Changing a nanobody against a bacterial N-acetyltransferase

Target, a bacterial N-acetyltransferase: MPVIDYVFRAAQSCEVAEIFGLYVERVRWMDENNINQWNTTGYLERYPVSYYKEQCELGTLYILLNANDGKLAGAVVLYQSDDRWLDKADVPAYYIHNLVTAPGVKGAGVRIIEESERLGIEHGKHCMRLDCAEDNIYLNEYYASKGYVEAGRCKDGLYVGIRREKRLPVIISRL

Starting nanobody, numbered sequentially along the chain: EVQLVESGGGVVQPGGSLRLSCVASRILNDDSVMAWYRQTPGNQRDWLATIIVDDTKLYADSVKGRFTVSRDNAKNTVYLQMNSLRPEDTALYYCRDYNKGYWGQGTLVTVSS

Backbone model:
């Protein structure tokens, strides 16, 4: 029986327009479902296509692809530093930003988080970090269930977020 | 205050064509994401078309092949060319600025014999 396999890798510059389409589709989906999040908070103004082009050039934009048909399943931006975490900047970490999934691809978000954690382990990171809106009960419970423990709050204009981190196993070098 | 102004609506017979315009008060550029919606009384707005970058355009199945979205950034204007119009295309047509979150006030299109 065929098994759906995924590839997780850095995006190429020629892919940025298609990747950006995922964020645009999410905004449309929010309009159509009467959800007031990215579509009312200026998300695409803060993170326009030029932002993703820059992240691609910096090597921080990653994508999840269905290996069988090459279809884009999701995207994420992985920072190595984050102004919201200056109090804990001495710990090597990846910072998860701009996670998006294609419509109808169940489990793509979980898989992107798992692949980001694997990349963190491979690159010697001690933890994974993120923040999400304090009033988004579903997303906060979701990350808590994945081992992302609360690590304080952050603010950015009207945004109030809960910072979360998950410790990674440490790879010990055998030289 | 008004950030998007739609125009070009009117009364047209079935099979006819109209071109709608949406003028933005802000400068439009390659980062701008603009869309067209329509609404009939008592219903939610229906998405019709999105223009992401000059060559990337998305359409709802109900209008694909009949409607074309385009833009002219020098004029801060987005267009919706509507061909082969049908009575069910009768609606108030809205422009949507996805970056800023703005809606226009709408322009009325009536398709009747």
């Amino acid at each position: 029986m065929p098994v759906i396999d995924y590839v997780f890798r850095a995006a190429q510059s020629c892919e940025v327009a298609e990747i950006f389409g995922l964020y645009v589709e999410r905004v449309r989906w929010m309009d159509e479902n009467n959800i007031n999040q990215w579509n009312t908070t200026g998300y695409l103004e803060r993170y326009p296509v030029s932002y993703y082009k820059e992240q691609c050039e910096l090597g921080t934009l990653y994508i999840l692809l269905n290996a069988n048909d090459g279809k884009l399943a999701g995207a994420v931006v992985l920072y190595q530093s984050d102004d919201r975490w200056l109090d804990k900047a001495d710990v090597p970490a990846y910072y998860i930003h701009n996670l998006v999934t294609a419509p109808g691809v169940k489990g793509a978000g979980v898989r992107i988080i798992e692949e980001s954690e694997r990349l963190g382990i491979e690159h010697g990171k001690h933890c994974m970090r993120l923040d999400c809106a304090e009033d988004n009960i579903y997303l906060n419970e979701y990350y808590a269930s994945k081992g992302y423990v609360e690590a304080g709050r952050c603010k950015d204009g009207l945004y109030v977020g809960i910072r979360r981190e998950k410790r990674l196993p440490v790879i010990i070098s055998r030289l | 205050e008004v950030q998007l102004v739609e125009s070009g609506g009117g009364v047209v017979q079935p099979g006819g064509s109209l071109r709608l315009s949406c003028v933005a008060s802000r400068i439009l550029n390659d980062d701008s994401v603009m869309a067209w919606y329509r609404q009939t009384p008592g219903n939610q707005r229906d998405w019709l078309a999105t223009i992401i970058v000059d060559d990337t355009k998305l359409y709802a199945d109900s209008v694909k092949g009949r409607f074309t979205v385009s833009r002219d950034n020098a004029k801060n204007t987005v267009y919706l060319q509507m061909n082969s119009l049908r009575p069910e295309d009768t609606a108030l047509y809205y422009c949507r600025d996805y970056n800023k979150g703005y809606w226009g006030q709408g322009t009325l299109v009536t398709v009747s014999s």

Every structure here, and every gain, loss or tie, was computed rather than measured.

1. Thr50Ile + Ile52Leu altered CDR2, where Thr50 grazed the target's Val24 and Ile52 rested against its helical residues Phe20 and Val24. The variant was inferior by the score, so the starting sequence remained the working design. Ile50 reached Val24 and Arg28, but Leu52 only skimmed Phe20 and Val24. Leucine branches farther from the backbone than isoleucine and may have fitted this hydrophobic patch less well.

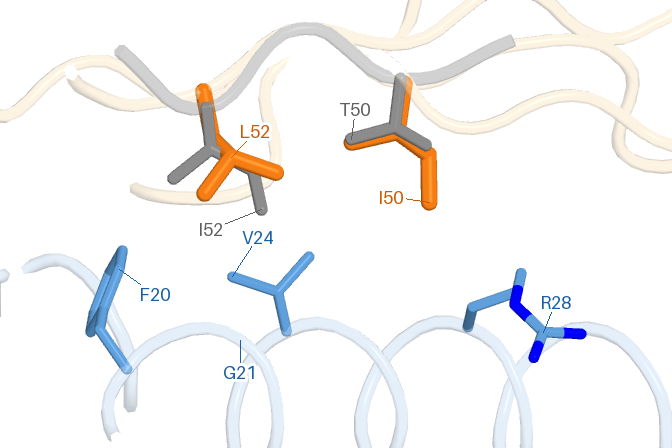
Ile52Leu and Thr50Ile beside target Phe20, Val24 and Arg28, with old side chains gray, new ones orange and target residues blue. Throughout, dashed lines are the polar contacts of just the one model drawn; the text counts only contacts that most of the models share.

2. Arg96His + Asn99Ile + Lys100Arg changed CDR3. Arg96 formed a salt bridge with the target's Asp31 and hydrogen-bonded to its Asn39 backbone. Asn99 bonded to the target's Leu44 backbone and lay against Glu45, which paired with Lys100. The variant came out behind in the prediction. Ile99 kept only packing, while His96 and Arg100 made no lasting contact. Histidine, short and mostly neutral, was probably a poor partner for an aspartate.

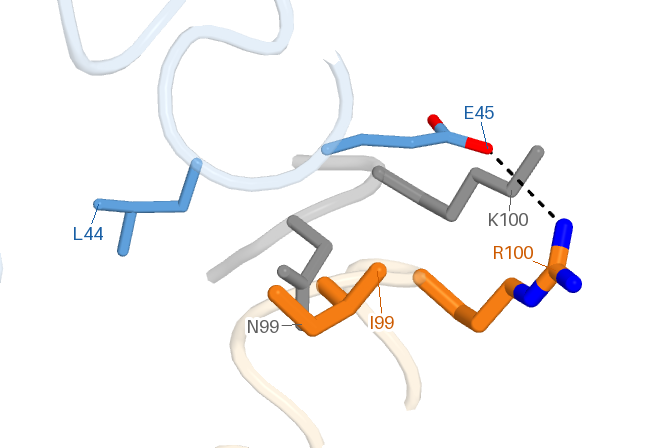
Asn99Ile and Lys100Arg beside target Leu44 and Glu45.

3. Val33Ile + Ile52Met replaced the CDR1 and CDR2 residues that shared the target's Phe20 and Val24. By the score, this pair was inferior. Both newcomers still covered the patch, but the binder's Asp31 lost its contacts with target Pro48 and Ser50. The longer side chains may have nudged CDR1 out of place.

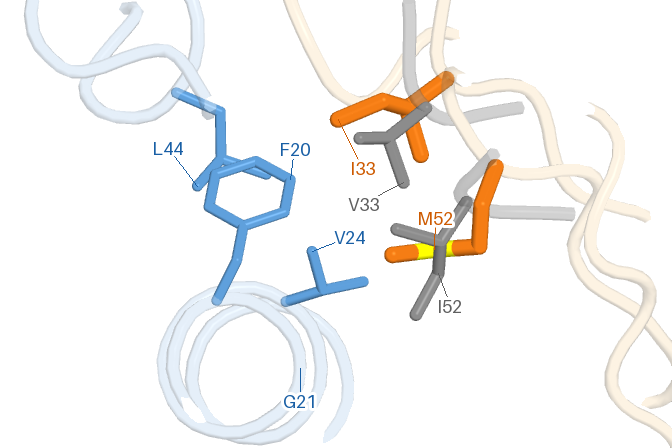
Val33Ile and Ile52Met near target Phe20 and Val24.

4. Tyr98Asn + Asn99Tyr swapped two CDR3 neighbors. Tyr98 lay across the target's Val24, Val27 and Arg28, while Asn99 engaged Leu44 and Glu45. The prediction put the variant far behind. No reliable binding pose emerged, plausibly because the swap removed both a hydrophobic surface and a small hydrogen-bonding side chain.

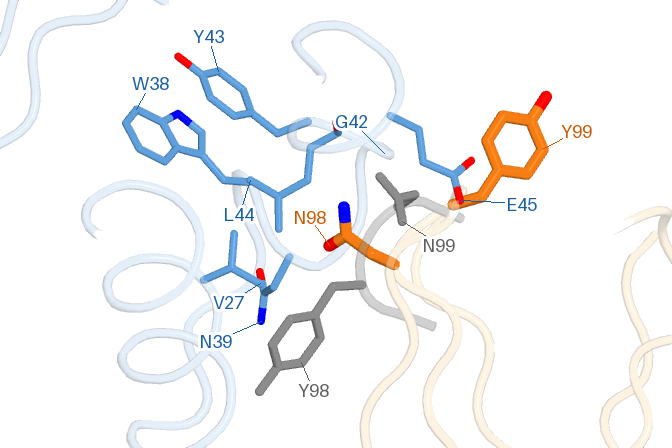
Tyr98Asn and Asn99Tyr near target Val27, Leu44 and Glu45.

5. Asp31Thr + Ile52Asp + Asn99Gly involved all three CDRs. The binder's Asp31 touched target Pro48 and hydrogen-bonded to the side chain and backbone of Ser50; Ile52 covered Phe20 and Val24, and Asn99 bonded to Leu44. The result was far inferior by the score. The nanobody shifted, leaving Thr31 against Val49, Asp52 against Val24 and Gly99 only loosely in contact. Lost hydrogen bonds and a charge on a hydrophobic patch were both likely costs.

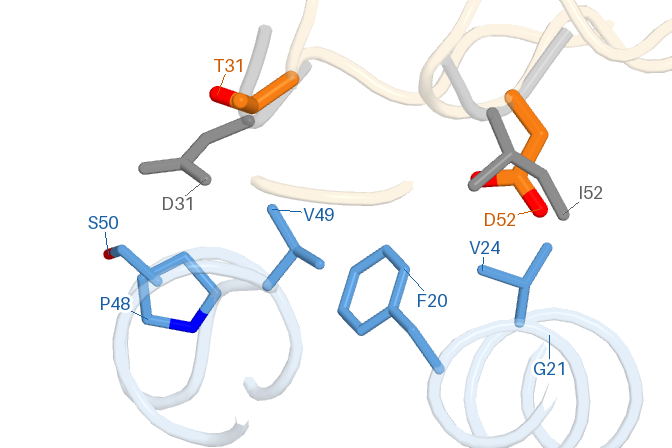
Ile52Asp and Asp31Thr near target Phe20, Val24, Pro48 and Ser50.

6. Asp30Phe + Asp31Ser + Arg96Leu + Tyr98Ile came next. The binder's Asp30 merely brushed target Val49, but the other three held Ser50, the target's Asp31 and the Val24 helix, respectively. This variant came out far behind in the prediction. It had no dependable pose, perhaps because several anchors went at once.

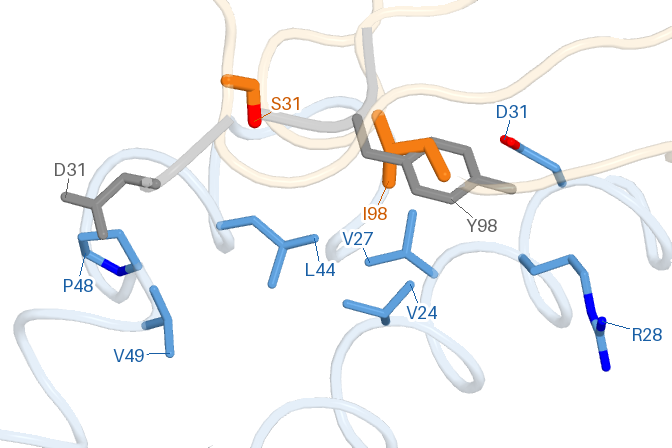
Tyr98Ile and Asp31Ser, laid onto the working design's pose, near target Val24, Val27, Arg28 and Pro48.

7. Asp31Ser + Tyr98Glu replaced the binder's partner for target Ser50 and the ring covering Val24, Val27 and Arg28. The score rated it far inferior. Again the nanobody could not be placed with confidence. Glutamate might pair with an arginine, but probably suited the neighboring valines poorly, and serine lacked aspartate's charge and reach.

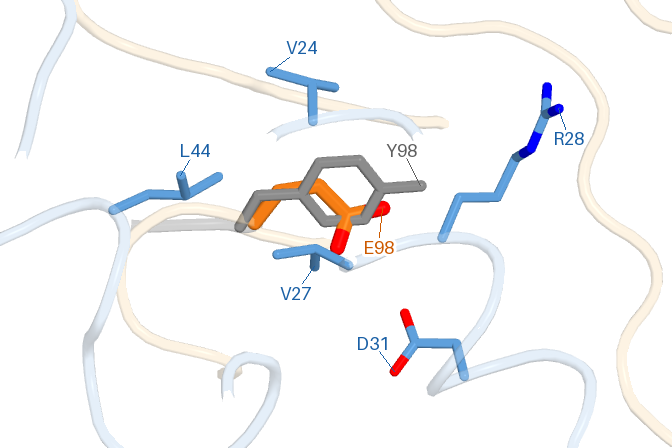
Tyr98Glu, laid onto the working design's pose, near target Val24, Val27 and Arg28.

8. Asp31Glu + Asn99His altered the residues hydrogen-bonded to target Ser50 and Leu44. In the prediction, the variant fell behind. Glu31 preserved the bonds to Ser50 but leaned on Val49 instead of Pro48, and His99 packed against Leu44 and Glu45 without the backbone bond. Keeping the polarity was apparently not enough when length and shape changed.

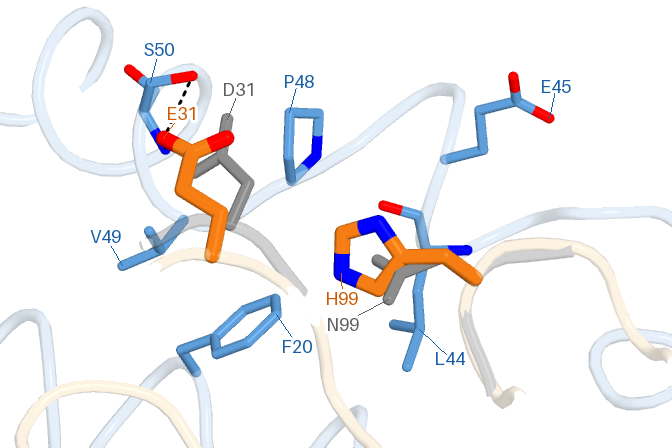
Asp31Glu and Asn99His near target Leu44, Glu45, Pro48 and Ser50.

9. Asp30Glu + Thr56Phe + Lys100Arg changed a light contact with target Val49, a CDR2 residue with no stable contact, and the partner of Glu45. The variant was superior by the score and became the working design. Glu30 and Arg100 behaved like their predecessors, whereas Phe56 settled against the target's Ala17 and Glu18, and the binder's Leu58 met Glu25. The added packing likely outweighed the hydrogen bonds lost from the binder's Tyr37 to target Asp31 and from Arg96 to Asn39, though no change was tested alone.

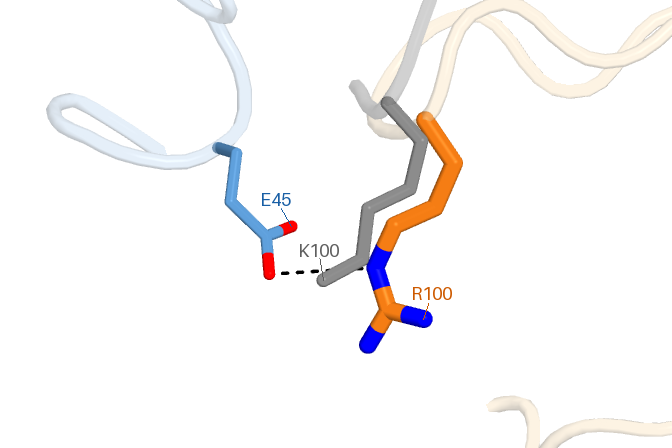
Lys100Arg beside target Glu45.

10. Asp31Lys + Leu58Ile + Tyr98Ser + Asn99Ser replaced residues that contacted, in order, the target's Pro48 and Ser50; Glu25; Val24, Arg28 and Leu44; and Leu44 and Glu45. The variant came out far behind the new working design in the prediction. Lys31 kept only Pro48, Ile58 and Ser98 made glancing contacts, and Ser99 kept only Glu45. Losing hydrogen bonds along with the tyrosine's surface probably explained the drop.

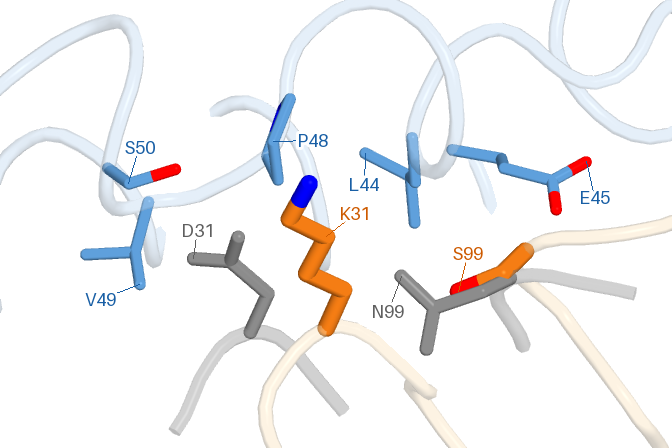
Asn99Ser and Asp31Lys near target Leu44, Glu45, Pro48 and Ser50.

11. In Asn29Ser + Val53Ser + Phe56Met + Asn99Ser, Asn29 had no regular partner, Val53 grazed target Ala17, Phe56 covered Ala17 and Glu18, and Asn99 bonded to Leu44. The combination proved inferior by the score. Ser29 and Ser53 stayed clear of the target, Met56 held only Ala17, and Ser99 traded the Leu44 bond for a backbone-to-backbone bond with Glu45. Reduced packing around CDR2 may have contributed.

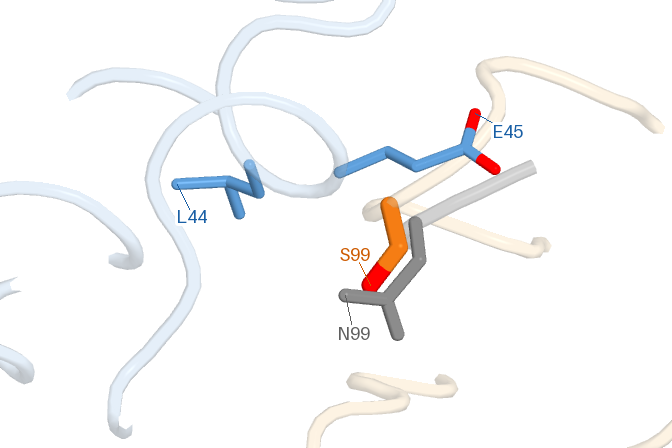
Asn99Ser beside target Leu44 and Glu45.

12. Glu30Ser + Phe56Met + Asn99Met revisited the positions facing target Val49, Ala17 and Glu18, and Leu44 and Glu45. It finished far behind in the prediction. The new residues touched the same partners, but Met99 could not supply asparagine's hydrogen bond to Leu44. The contacts alone did not explain so large a drop.

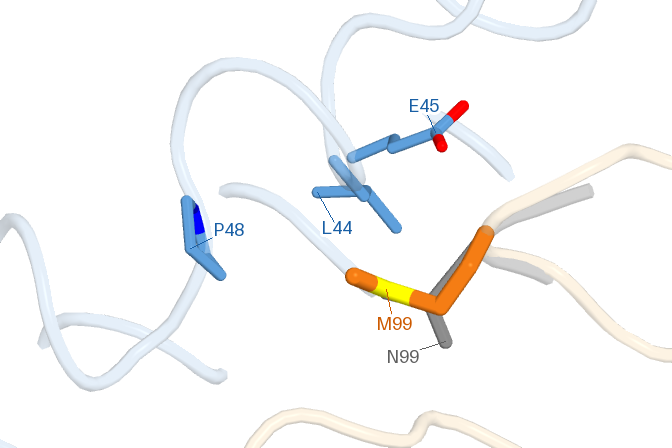
Asn99Met near target Leu44, Glu45 and Pro48.

13. Leu58Ile + Arg96Phe + Asn99Lys replaced the residues engaging the target's Glu25, Asp31 and Leu44. By the score, the variant was far inferior. Ile58 retained Glu25, but Phe96 found no partner, Lys99 merely packed against Glu45, and the binder's Arg100 let go of that glutamate. The loss of CDR3's salt bridges was a likely cause.

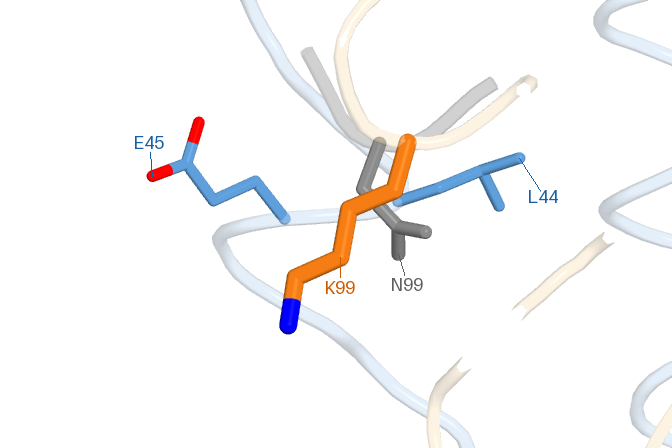
Asn99Lys beside target Leu44 and Glu45.

14. Ile52Arg + Phe56Ile + Arg96Met altered the cover for target Phe20 and Val24, the ring on Ala17 and Glu18, and the salt bridge to target Asp31. The prediction left this variant far behind. No credible pose was found. Placing a charge on the hydrophobic patch while removing one opposite the aspartate probably mismatched both sites.

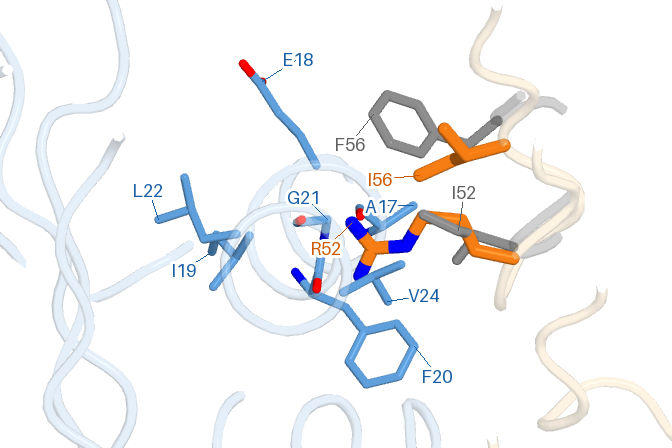
Ile52Arg and Phe56Ile, laid onto the working design's pose, near target Ala17, Glu18, Phe20 and Val24.

15. Val53Ser + Tyr98Val changed a faint contact with target Ala17 and the ring lying on Val24, Arg28 and Leu44. The variant came out ahead in the prediction, and both changes entered the working design. Ser53 had no steady partner and Val98 packed only against Val27. However, Phe56 gained target Gly21, and the hydrogen bonds from Tyr37 and Arg96 returned. Better seating elsewhere may have compensated for the smaller, still hydrophobic residue at 98.

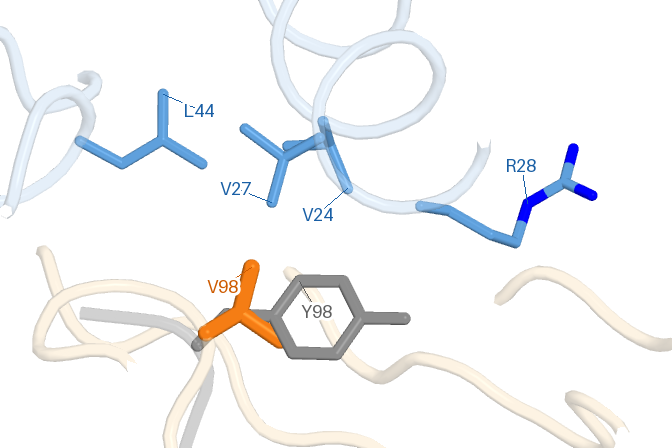
Tyr98Val near target Val24, Val27, Arg28 and Leu44.

16. Glu30Asp + Leu58Val + Val98Tyr + Arg100Lys restored three starting residues and shortened Leu58. Glu30 and Leu58 skimmed target Val49 and Glu25, Val98 touched Val27, and Arg100 paired with Glu45. Superior by the score, this variant became the working design. Asp30 and Lys100 kept those partners, Val58 grazed Arg28, and Tyr98 again spanned Val24, Val27 and Arg28. The broader packing plausibly helped, though its share could not be separated.

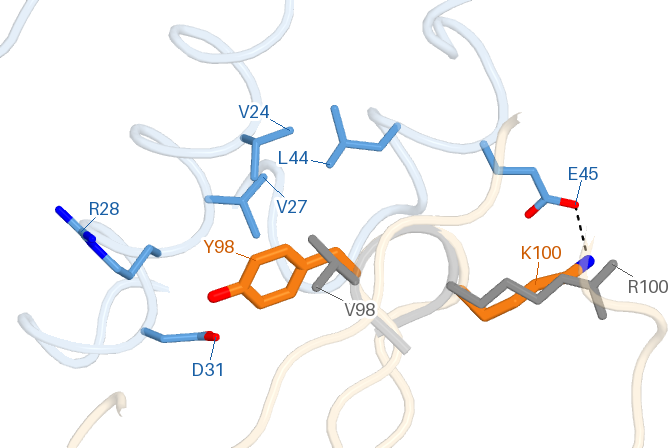
Val98Tyr and Arg100Lys near target Val24, Val27, Arg28 and Glu45.

17. Ser53Val + Val58Leu returned two CDR2 positions to their starting residues. Ser53 had no consistent contact, and Val58 just reached target Arg28. The variant came out behind in the prediction. Val53 met Val49 and Leu58 met Glu25, but Phe56 moved from Gly21 to Glu18, and the binder's Tyr37 lost target Asp31. The smaller pair may have let more valuable contacts form.

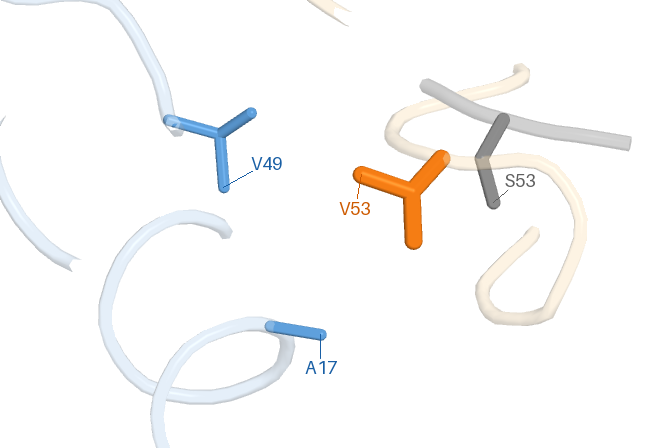
Ser53Val near target Ala17 and Val49.

The best design overall was variant 16, which differed from the start by Val53Ser + Thr56Phe + Leu58Val. It was far superior to the start by the score, with a confidently predicted interface.

Final sequence: EVQLVESGGGVVQPGGSLRLSCVASRILNDDSVMAWYRQTPGNQRDWLATIISDDFKVYADSVKGRFTVSRDNAKNTVYLQMNSLRPEDTALYYCRDYNKGYWGQGTLVTVSS

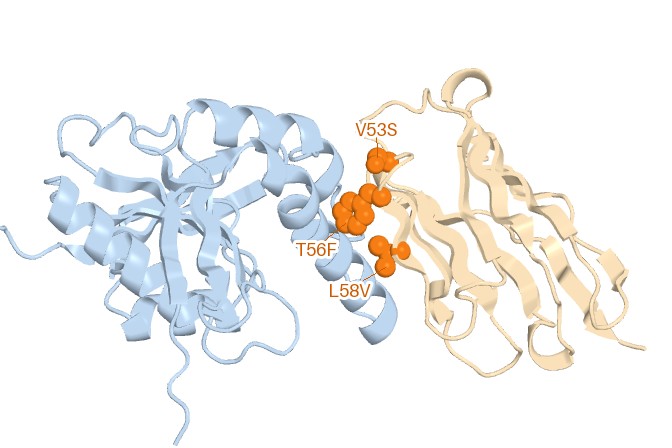
The final complex, with the target pale blue, the binder pale orange and side chains that differ from the start as orange spheres.

The predictions favored hydrophobic cover along the target's helix: the binder's Phe56 on Ala17 and Gly21, Val33 and Ile52 on Phe20 and Val24, framework Trp47 on Arg28, and Tyr98 across Val24, Val27 and Arg28, where valine was also tolerated. Small residues at binder positions 53 and 58 were preferred as a pair.

Around that core, they favored precise polar partners: the binder's Asp31 for target Ser50, Arg96 and Tyr37 for target Asp31, Asn99 for the Leu44 backbone, and lysine or arginine at 100 for Glu45. They argued against a charge at binder position 52, a polar residue at 98, and replacing the binder's Asp31, Ile52, Arg96 or Asn99, even conservatively. Because changes always came in groups, these preferences remained inferences.